The target is a DUF4136 domain-containing protein from Flavobacteriaceae, or possibly one domain of it. Its binding site spans helices, strands and loops, mixing hydrophobic side chains with polar and charged ones.

Target sequence: MKKTLLILFILVANIGCGQEISKTQLESDFLEYSNLISKREYKKAVDYMPTDFWNVYEKNEFLTGMERIGKQMDSISIDNLKIVKISETIESKNKKFRIITYSSDLEFDSSNIPERVIEKYKSQFGLENVKVDTINKLIEIKNNSQMASVYDENLNKWKYLEFNSQIITKVYGIETQAELKKYVR

Starting 66-residue minibinder: RRDLAEKFKELLKDFSAKELVVIFRNFPPGIFRILIVALEDEIDDDKDDEFSERARKFLRKYRRFE

In silico complex, binder last:
């Protein structure tokens, strides 16, 4: 009787932890992936990407490109990364997806940026999302974007890929792209 | 500090336009948009040099994948 109650308590605790870990894992791993990208730690970041992506694109070439571009752009800082919303689970071709809408703050030196280019940033990102600090010579931009998360059944983990219609089509097919696009607005 | 057009010119030496589009689409999109605006501002449509032609080719491929 008491041993049976203890075993049941352990099982119930594990079930509750499993559910919270799965939901928390989606959010915490997204934030960790995004943090690794922001810190330009691409070798670690690629472990958070779906293996399906590597069936289409060569990993070492991708990493080399990311490291090269990231080094050239090290003067742009990424901060205040926030999840705005997460879609319901989207099922397509026996795979599970969720669309994550997120925001981030970008900051870079404005000393050599002409006013015409600043006006282009205001037009591209929205007037209210671009702040110019003339005293400190900085531009601050608020950006919004979408990530596709894909559930990996073998690892029991969500993996992450920036949403792009052409890349999603190439990796997952046109039907999956069309389904996911309904949640990218 | 080197300007963004010169940095982009170096990337075009090592990567095809197709490879750069894939990498840029998986790079944080805010940083990518900053680069695109800077590149578009540096390109003179009247110039026929090799850099300007490759940069225009890249932008055409990039816009197709938007």
């Amino acid at each position: 009787m008491k041993k049976t109650l203890l075993i049941l308590f352990i099982l119930v605790a594990n079930i509750g932890c499993g559910q919270e870990i799965s939901k928390t894992q989606l959010e915490s791993d997204f934030l960790e992936y995004s943090n690794l990208i922001s810190k330009r730690e691409y070798k670690k970041a690629v472990d958070y990407m779906p293996t399906d992506f590597w069936n289409v694109y060569e990993k070492n070439e991708f990493l080399t490109g990311m490291e090269r571009i990231g080094k050239q752009m090290d003067s742009i800082s990424i901060d205040n990364l926030k999840i705005v919303k997460i879609s319901e689970t989207i099922e397509s071709k026996n795979k599970k997806f969720r669309i994550i809408t997120y925001s981030s703050d970008l900051e870079f030196d404005s000393s050599n940026i002409p006013e015409r280019v600043i006006e282009k940033y205001k037009s591209q990102f929205g007037l209210e999302n671009v702040k110019v600090d003339t005293i400190n010579k900085l531009i601050e931009i608020k950006n919004n974007s979408q990530m596709a998360s894909v559930y990996d059944e073998n690892l029991n983990k969500w993996k992450y890929l920036e949403f792009n219609s052409q890349i999603i089509t190439k990796v997952y097919g046109i039907e999956t792209q069309a389904e996911l696009k309904k949640y990218v607005r | 500090r080197r300007d963004l057009a010169e940095k982009f010119k170096e990337l075009l030496k090592d990567f095809s336009a197709k490879e750069l589009v894939v990498i840029f689409r998986n790079f944080p999109p805010g940083i990518f948009r900053i680069l695109i605006v800077a590149l578009e501002d540096e390109i003179d449509d009247d110039k026929d040099d090799e850099f300007s032609e490759r940069a225009r080719k890249f932008l055409r491929k990039y816009r197709r994948f938007e």

All structures and binding effects here are predictions and may be mistaken. Each trial makes replacements in the binder and is compared with the working design, the best so far.

What does Arg33Leu do in binder helix 3?

Result: Predicted binding is about unchanged, and the replacement is dropped. Leucine loses arginine's hydrogen bond to target Asn143 but keeps contact with Phe125 and adds Gln124, apparently an even trade.

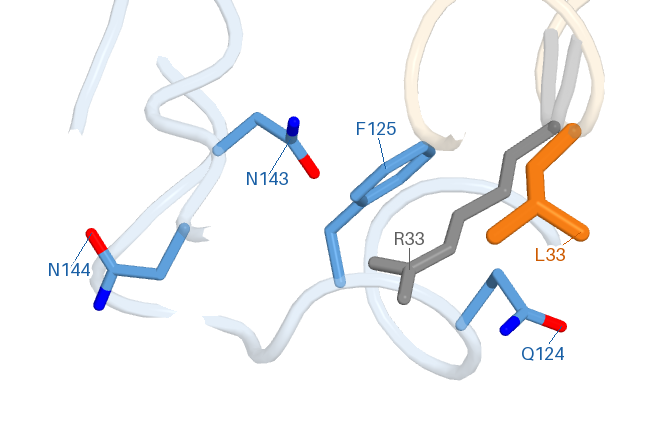
Arg33Leu near target Gln124, Phe125 and Asn143, with the old side chain gray, the new one orange and target residues blue. Only one of the repeated predictions is pictured each time, with dashes for its possible hydrogen bonds; the text counts only contacts that most of the models share.

How does Arg1Met/Arg25Gln/Arg33His/Ile34Glu fare?

Result: It is a far poorer predicted binder and is discarded. No reliable pose emerges. Binder Ile34 had nestled among target Ile76, Leu106, Phe108, Tyr121, Phe125 and Ile141, so a charge in this oily pocket is the likeliest culprit, though untested alone.

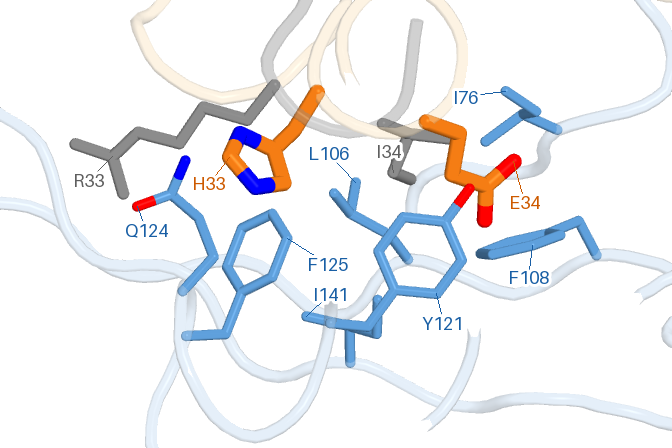
Ile34Glu/Arg33His laid onto the earlier pose, with target Ile76, Leu106, Phe108, Tyr121 and Phe125.

What follows from Lys7Arg/Phe27Ile/Arg33Lys?

Result: The variant is level by the score, so the starting design stays. Binder Arg7 gains a salt bridge to target Asp74. Ile27 retains only Met66 of phenylalanine's target partners, and Lys33 lacks the hydrogen bond to target Asn143. Gains and losses may cancel.

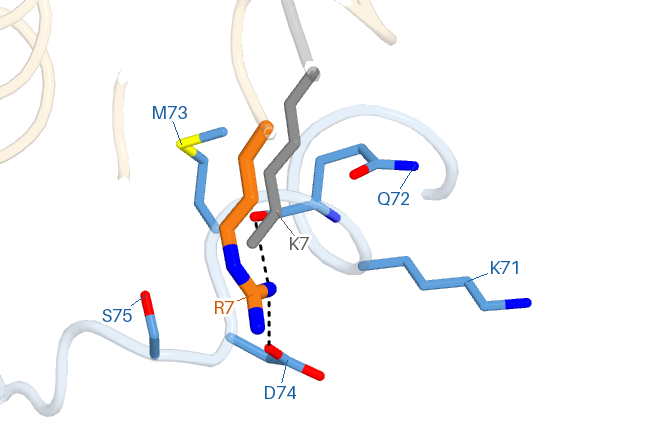
Lys7Arg beside target Gln72, Met73 and Asp74.

What about Lys7Phe, in binder helix 1?

Result: It is predicted to improve binding and becomes the working design. Lysine hydrogen-bonded to the backbone of target Gln72 and touched Met73. The ring instead lies against target Arg68, Ile69 and Gln72, suggesting that covering this helix surface outweighs the lost bond.

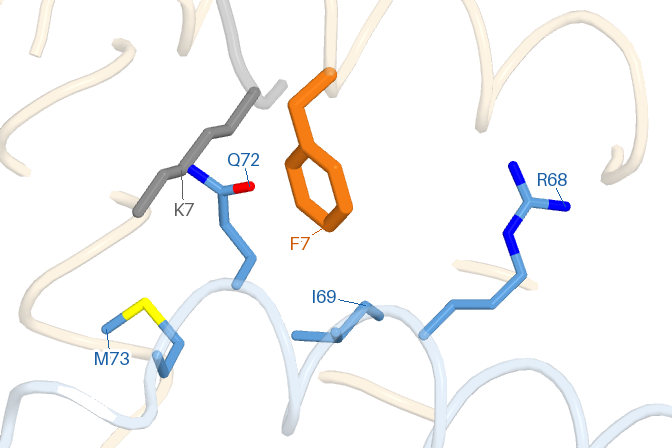
Lys7Phe with target Arg68, Ile69, Gln72 and Met73.

How does Asn26Glu/Phe65Met, in binder helices 2 and 4, compare?

Result: The pair is superior by the score and is carried forward. Binder Glu26 keeps asparagine's contacts with target Phe53 and Phe62, reaches Leu161, Glu162 and Ile167, and hydrogen-bonds to the Glu162 backbone. Binder Met65 preserves a backbone bond to target Asn164. The longer reach at 26 is a plausible cause, but neither replacement is isolated.

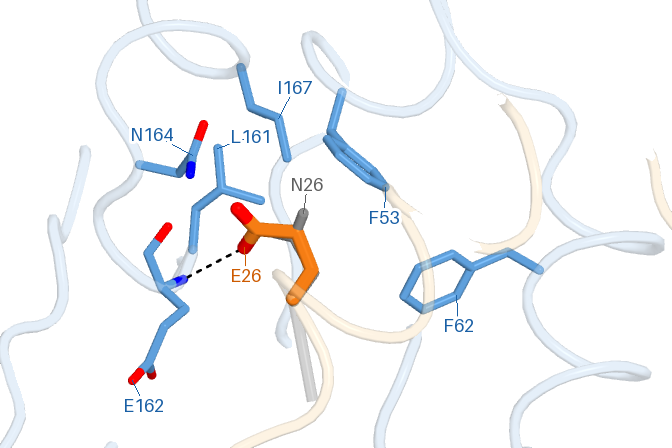
Asn26Glu among target Phe53, Phe62, Leu161, Glu162 and Ile167.

What is the effect of Phe7Arg/Phe8Ile in helix 1?

Result: This is a poorer predicted binder and is set aside. Binder Arg7 bonds to the target's Gln72 backbone and Asp74 but gives up the ring's packing on Arg68 and Ile69. Position 8 has no steady target contact either way, so any effect there is probably indirect.

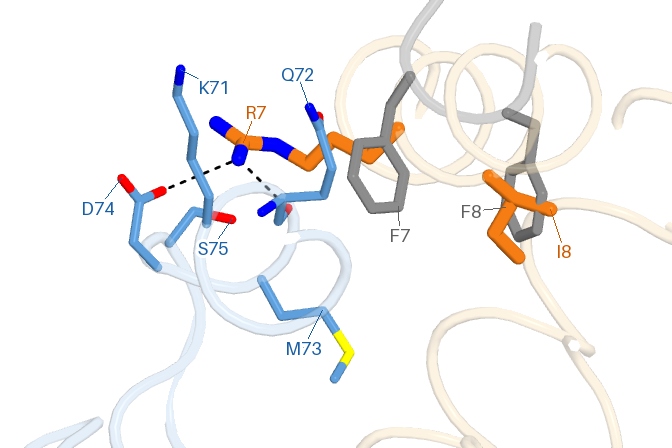
Phe7Arg/Phe8Ile near target Gln72 and Asp74, with the old binder laid onto the new pose.

And Phe7Arg/Ile34Val?

Result: It is predicted to impair binding and is not kept. Binder Arg7 again loses the ring's packing, this time without a salt bridge. Val34, one carbon smaller than isoleucine, no longer reaches target Met73, Leu106, Phe125 or Ile141. An underfilled pocket may share the blame.

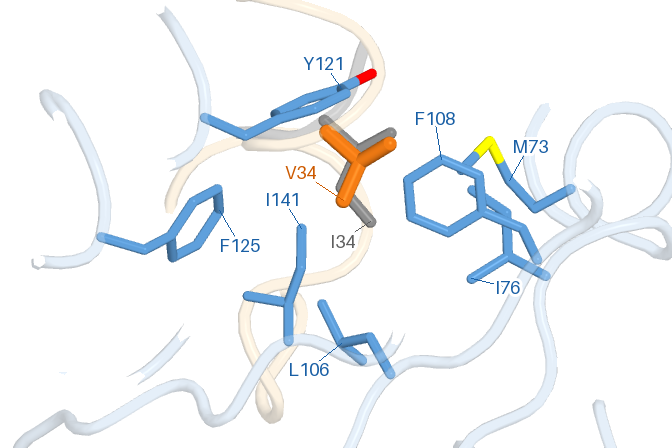
Ile34Val among target Ile76, Leu106, Phe108, Tyr121, Phe125 and Ile141.

Where does Val22Ile/Asp41Glu, in helices 2 and 3, stand?

Result: It roughly ties by the score, and the working design remains. Binder Ile22 meets the same target residues as valine: Phe53, Tyr57 and Ile167. Glu41 preserves the salt bridges to target Arg116 and Lys120. Both positions seem to tolerate one extra carbon.

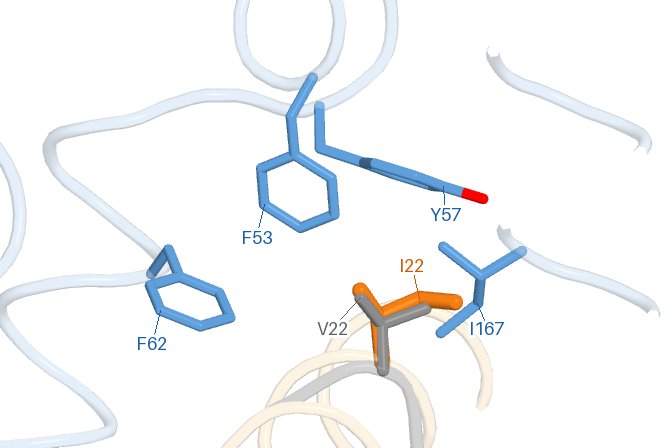
Val22Ile beside target Phe53, Tyr57 and Ile167.

What happens with Phe7Ile/Asp14Ser/Arg64Asp?

Result: The variant is inferior by the score and is dropped. Binder Ile7 touches only Gln72 of the ring's target partners, and Ser14 trades a salt bridge with target Arg68 for a hydrogen bond. Both could loosen helix 1. Position 64 keeps its backbone bond to target Gln166.

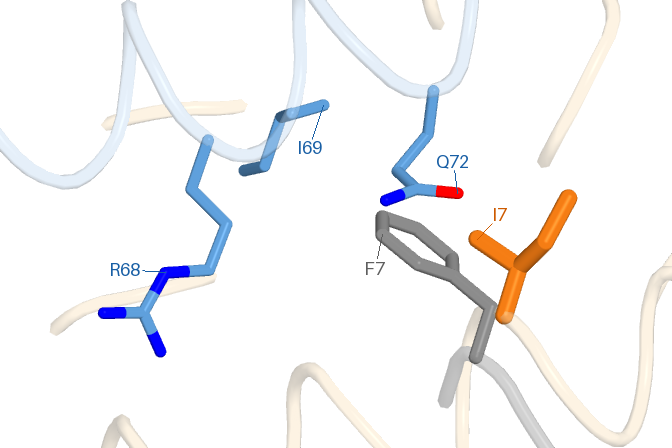
Phe7Ile with target Arg68, Ile69 and Gln72.

How does helix 2 respond to Ile23Val/Glu26Tyr?

Result: The pair is predicted to impair binding and is left behind. Binder Tyr26 adds target Met49 and Met66 but loses Glu162, including the backbone bond. Val23 leaves target Phe62 and picks up Met66 and Ile69. With hydrophobic contact still plentiful, the contacts offer no clear explanation.

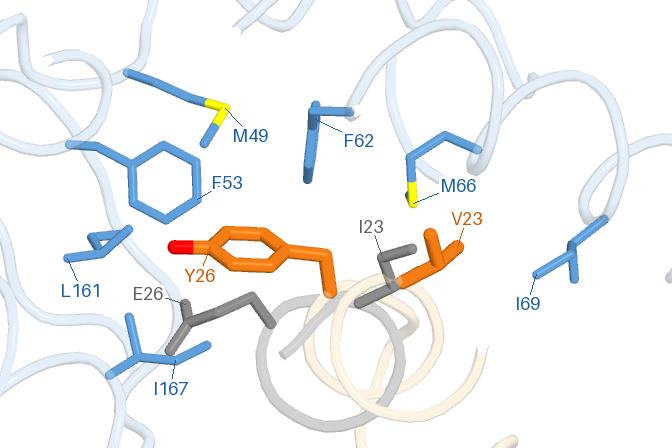
Glu26Tyr/Ile23Val among target Met49, Phe53, Phe62, Met66 and Ile69.

What comes of Phe15Leu/Asp41Tyr/Met65Phe?

Result: It is far inferior by the score and is discarded. Binder Phe15, in a loop, covered target Glu61, Thr64 and Gly65, whereas leucine only grazes Gly65. Tyr41 touches target Pro114, Arg116 and Val117 but forfeits the salt bridges. Phe65 mirrors methionine's contacts, making the other replacements likelier causes.

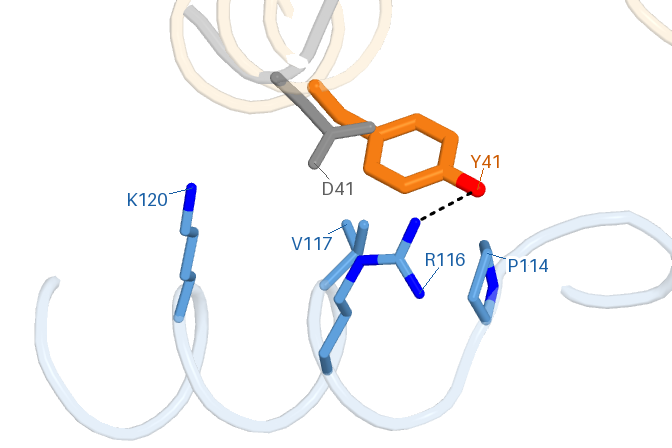
Asp41Tyr near target Pro114, Arg116, Val117 and Lys120.

What does Glu26Met/Phe27Ile do at the end of helix 2?

Result: Predicted binding holds about steady, and the pair is not adopted. Binder Met26 matches glutamate's packing without its hydrogen bond, suggesting that a long, flexible side chain matters more than charge. Ile27, in the adjoining loop, loses target Tyr42 and Gly70 at no evident net cost.

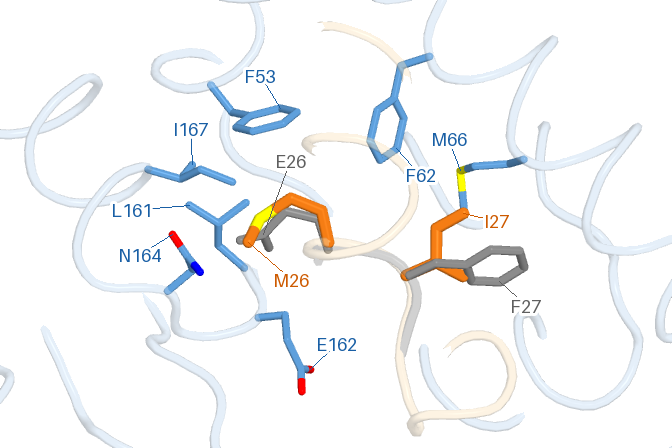
Glu26Met/Phe27Ile with target Phe53, Phe62, Met66, Leu161 and Glu162.

How does Gly30Glu/Phe32Leu, early in helix 3, fare?

Result: It is predicted to impair binding greatly and is dropped. Binder Gly30 only brushed target Leu106, Phe125 and Asn143. Glutamate presses on them and hydrogen-bonds to Asn143, but may crowd the space or bury a charge. Leu32 also loses phenylalanine's contact with target Ile69.

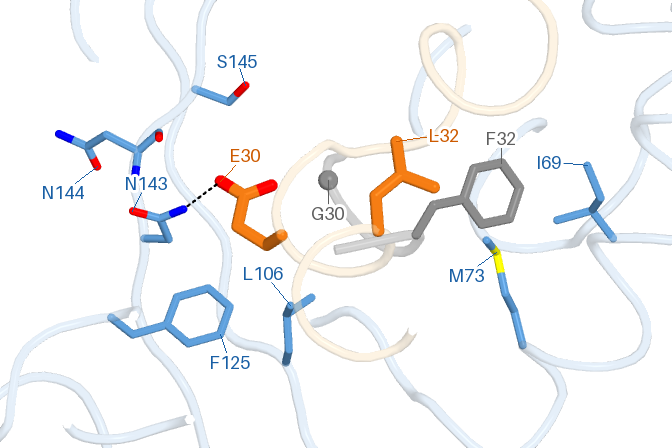
Gly30Glu/Phe32Leu near target Ile69, Met73, Leu106, Phe125 and Asn143.

And Val22Met/Leu35Trp, in helices 2 and 3?

Result: This is a much poorer predicted binder and is not retained. Binder Met22 exchanges target Ile167 for Phe62, while Trp35 spreads beyond target Met73 onto Ile69 and Gln72. Binder Phe7 loses target Arg68, and Glu26 loses target Phe53, so the added bulk may disturb the surrounding fit.

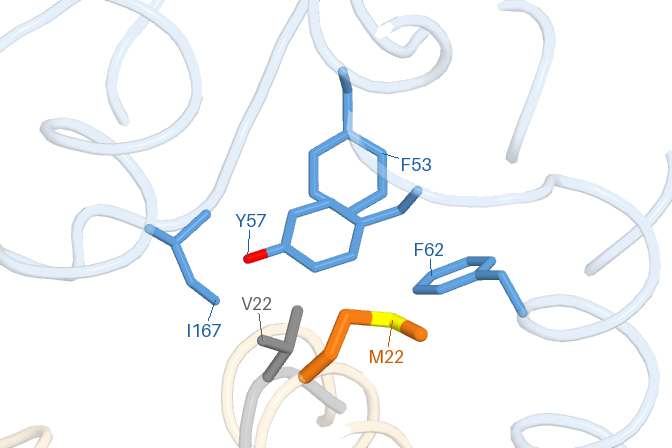
Val22Met among target Phe53, Tyr57, Phe62 and Ile167.

What follows from Arg33Lys/Glu40Asp/Asp41Gln in helix 3?

Result: The score hardly moves, so the working design stands. Binder Lys33 retains contact with target Phe125 and Asn143. Gln41 surrenders its salt bridges but hydrogen-bonds to target Arg116, while Asp40 forms a salt bridge to target Lys120. The neighboring acid may compensate.

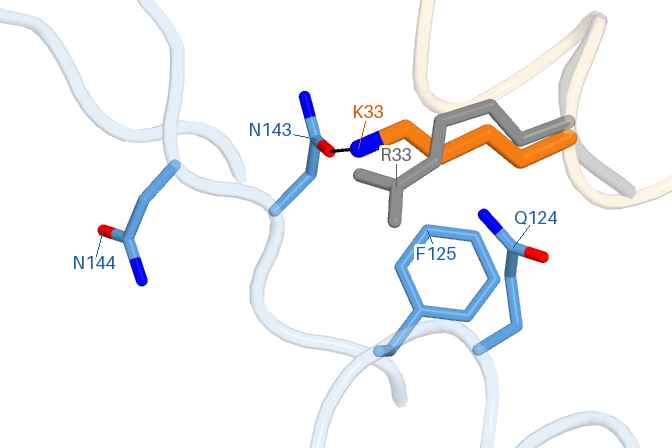
Arg33Lys beside target Gln124, Phe125 and Asn143.

How does Asp3Thr/Arg33Lys/Ala38Leu/Asp46His compare?

Result: It is a better predicted binder, and all four replacements are kept. Binder Leu38, in helix 3, lightly touches target Met73, Val117 and Tyr121, where alanine grazed only Tyr121. Lys33 behaves as in the last trial, and loop positions 3 and 46 make no steady target contact. Binder Arg1 gains a salt bridge to target Asp74, but the contacts single out no cause.

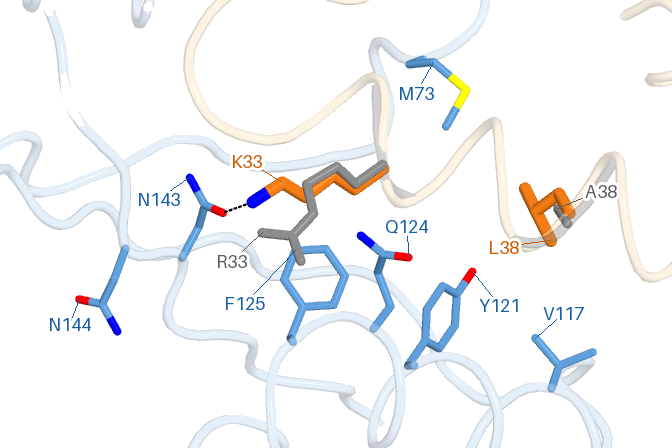
Arg33Lys/Ala38Leu with target Met73, Val117, Tyr121, Phe125 and Asn143.

What is the effect of Phe7Arg/Arg25Asn/Val37Leu?

Result: The set is predicted to improve binding and becomes the working design. Binder Asn25 hydrogen-bonds to the backbone of target Glu162, a residue arginine merely skimmed. Leu37 keeps valine's target partners, Lys120, Tyr121 and Gln124. Arg7 bonds to target Gln72 and Asp74, and the pose shifts, bringing binder Leu4 onto target Met73 and Ile76. Phe7Arg appeared in two losing variants, so its value may depend on the accompanying replacements.

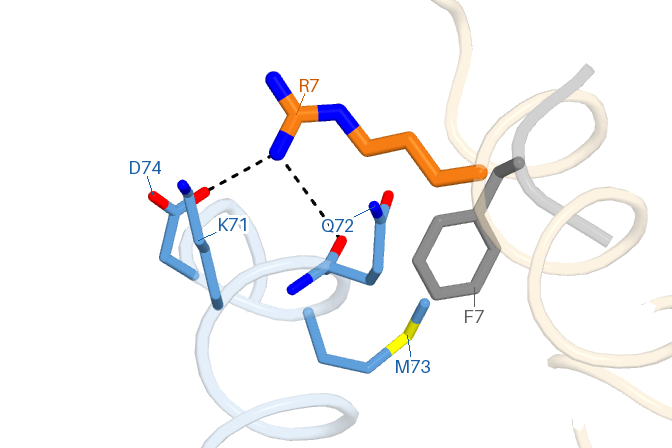
Phe7Arg near target Gln72, Met73 and Asp74, with the old binder laid onto the new pose.

What happens with Lys18Asp/Ile23Met/Phe24Val/Gly30Ile?

Result: It is far inferior by the score and is discarded. Binder Val24 loses phenylalanine's hold on target Ile69 and Met73, Met23 loses target Met66, and position 18 has no steady contact before or after. Ile30 pushes against target Leu106, Phe125, Ile141 and Asn143. Both a charged and a hydrophobic replacement of Gly30 accompany large losses, hinting at a lack of room, though neither is tested alone.

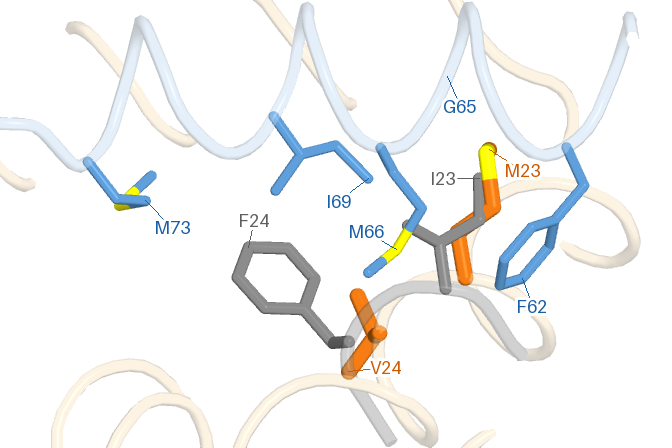
Ile23Met/Phe24Val with target Phe62, Gly65, Met66, Ile69 and Met73.

The best design overall comes from the Phe7Arg/Arg25Asn/Val37Leu trial. It is a far better predicted binder than the start, with a confidently modelled interface, and carries Asp3Thr/Lys7Arg/Arg25Asn/Asn26Glu/Arg33Lys/Val37Leu/Ala38Leu/Asp46His/Phe65Met.

Final sequence: RRTLAERFKELLKDFSAKELVVIFNEFPPGIFKILILLLEDEIDDHKDDEFSERARKFLRKYRRME

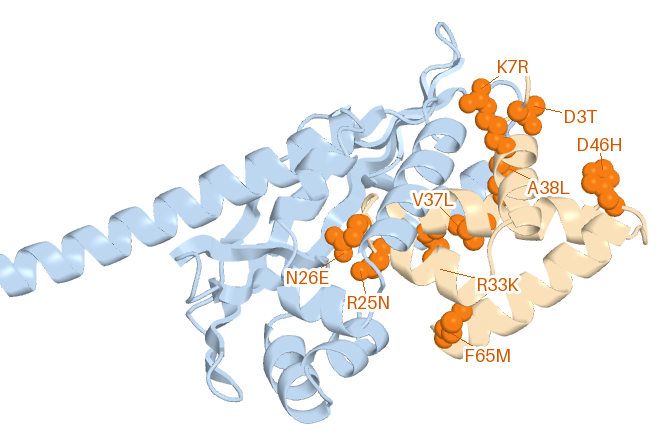
The whole final complex, with the target pale blue, the binder pale orange and side chains that differ from the start as orange spheres.

The predictions favor a hydrophobic center with polar contacts around it, although most evidence comes from combined replacements. Binder Ile34 fills the pocket formed by target Leu106, Phe108, Tyr121, Phe125 and Ile141. Binder Phe15, Ile23 and Phe24 cover the target helix around Gly65 and Ile69, while valine or isoleucine at 22 suits target Phe53 and Tyr57.

Near target Glu162, the favored binder has a long, flexible side chain at 26, glutamate or methionine, and asparagine at 25 to bond with the target backbone. Position 7 takes phenylalanine for packing or, in the final setting, arginine facing target Asp74. Acidic side chains at 14 and around 41 complement target Arg68 and Arg116, while position 33 is tolerant.

The predictions argue against a charged or smaller residue at binder position 34, larger residues in place of Gly30, added bulk at 22 and 35 together, smaller substitutes for the rings at 15 and 24, and tyrosine at 26 or 41.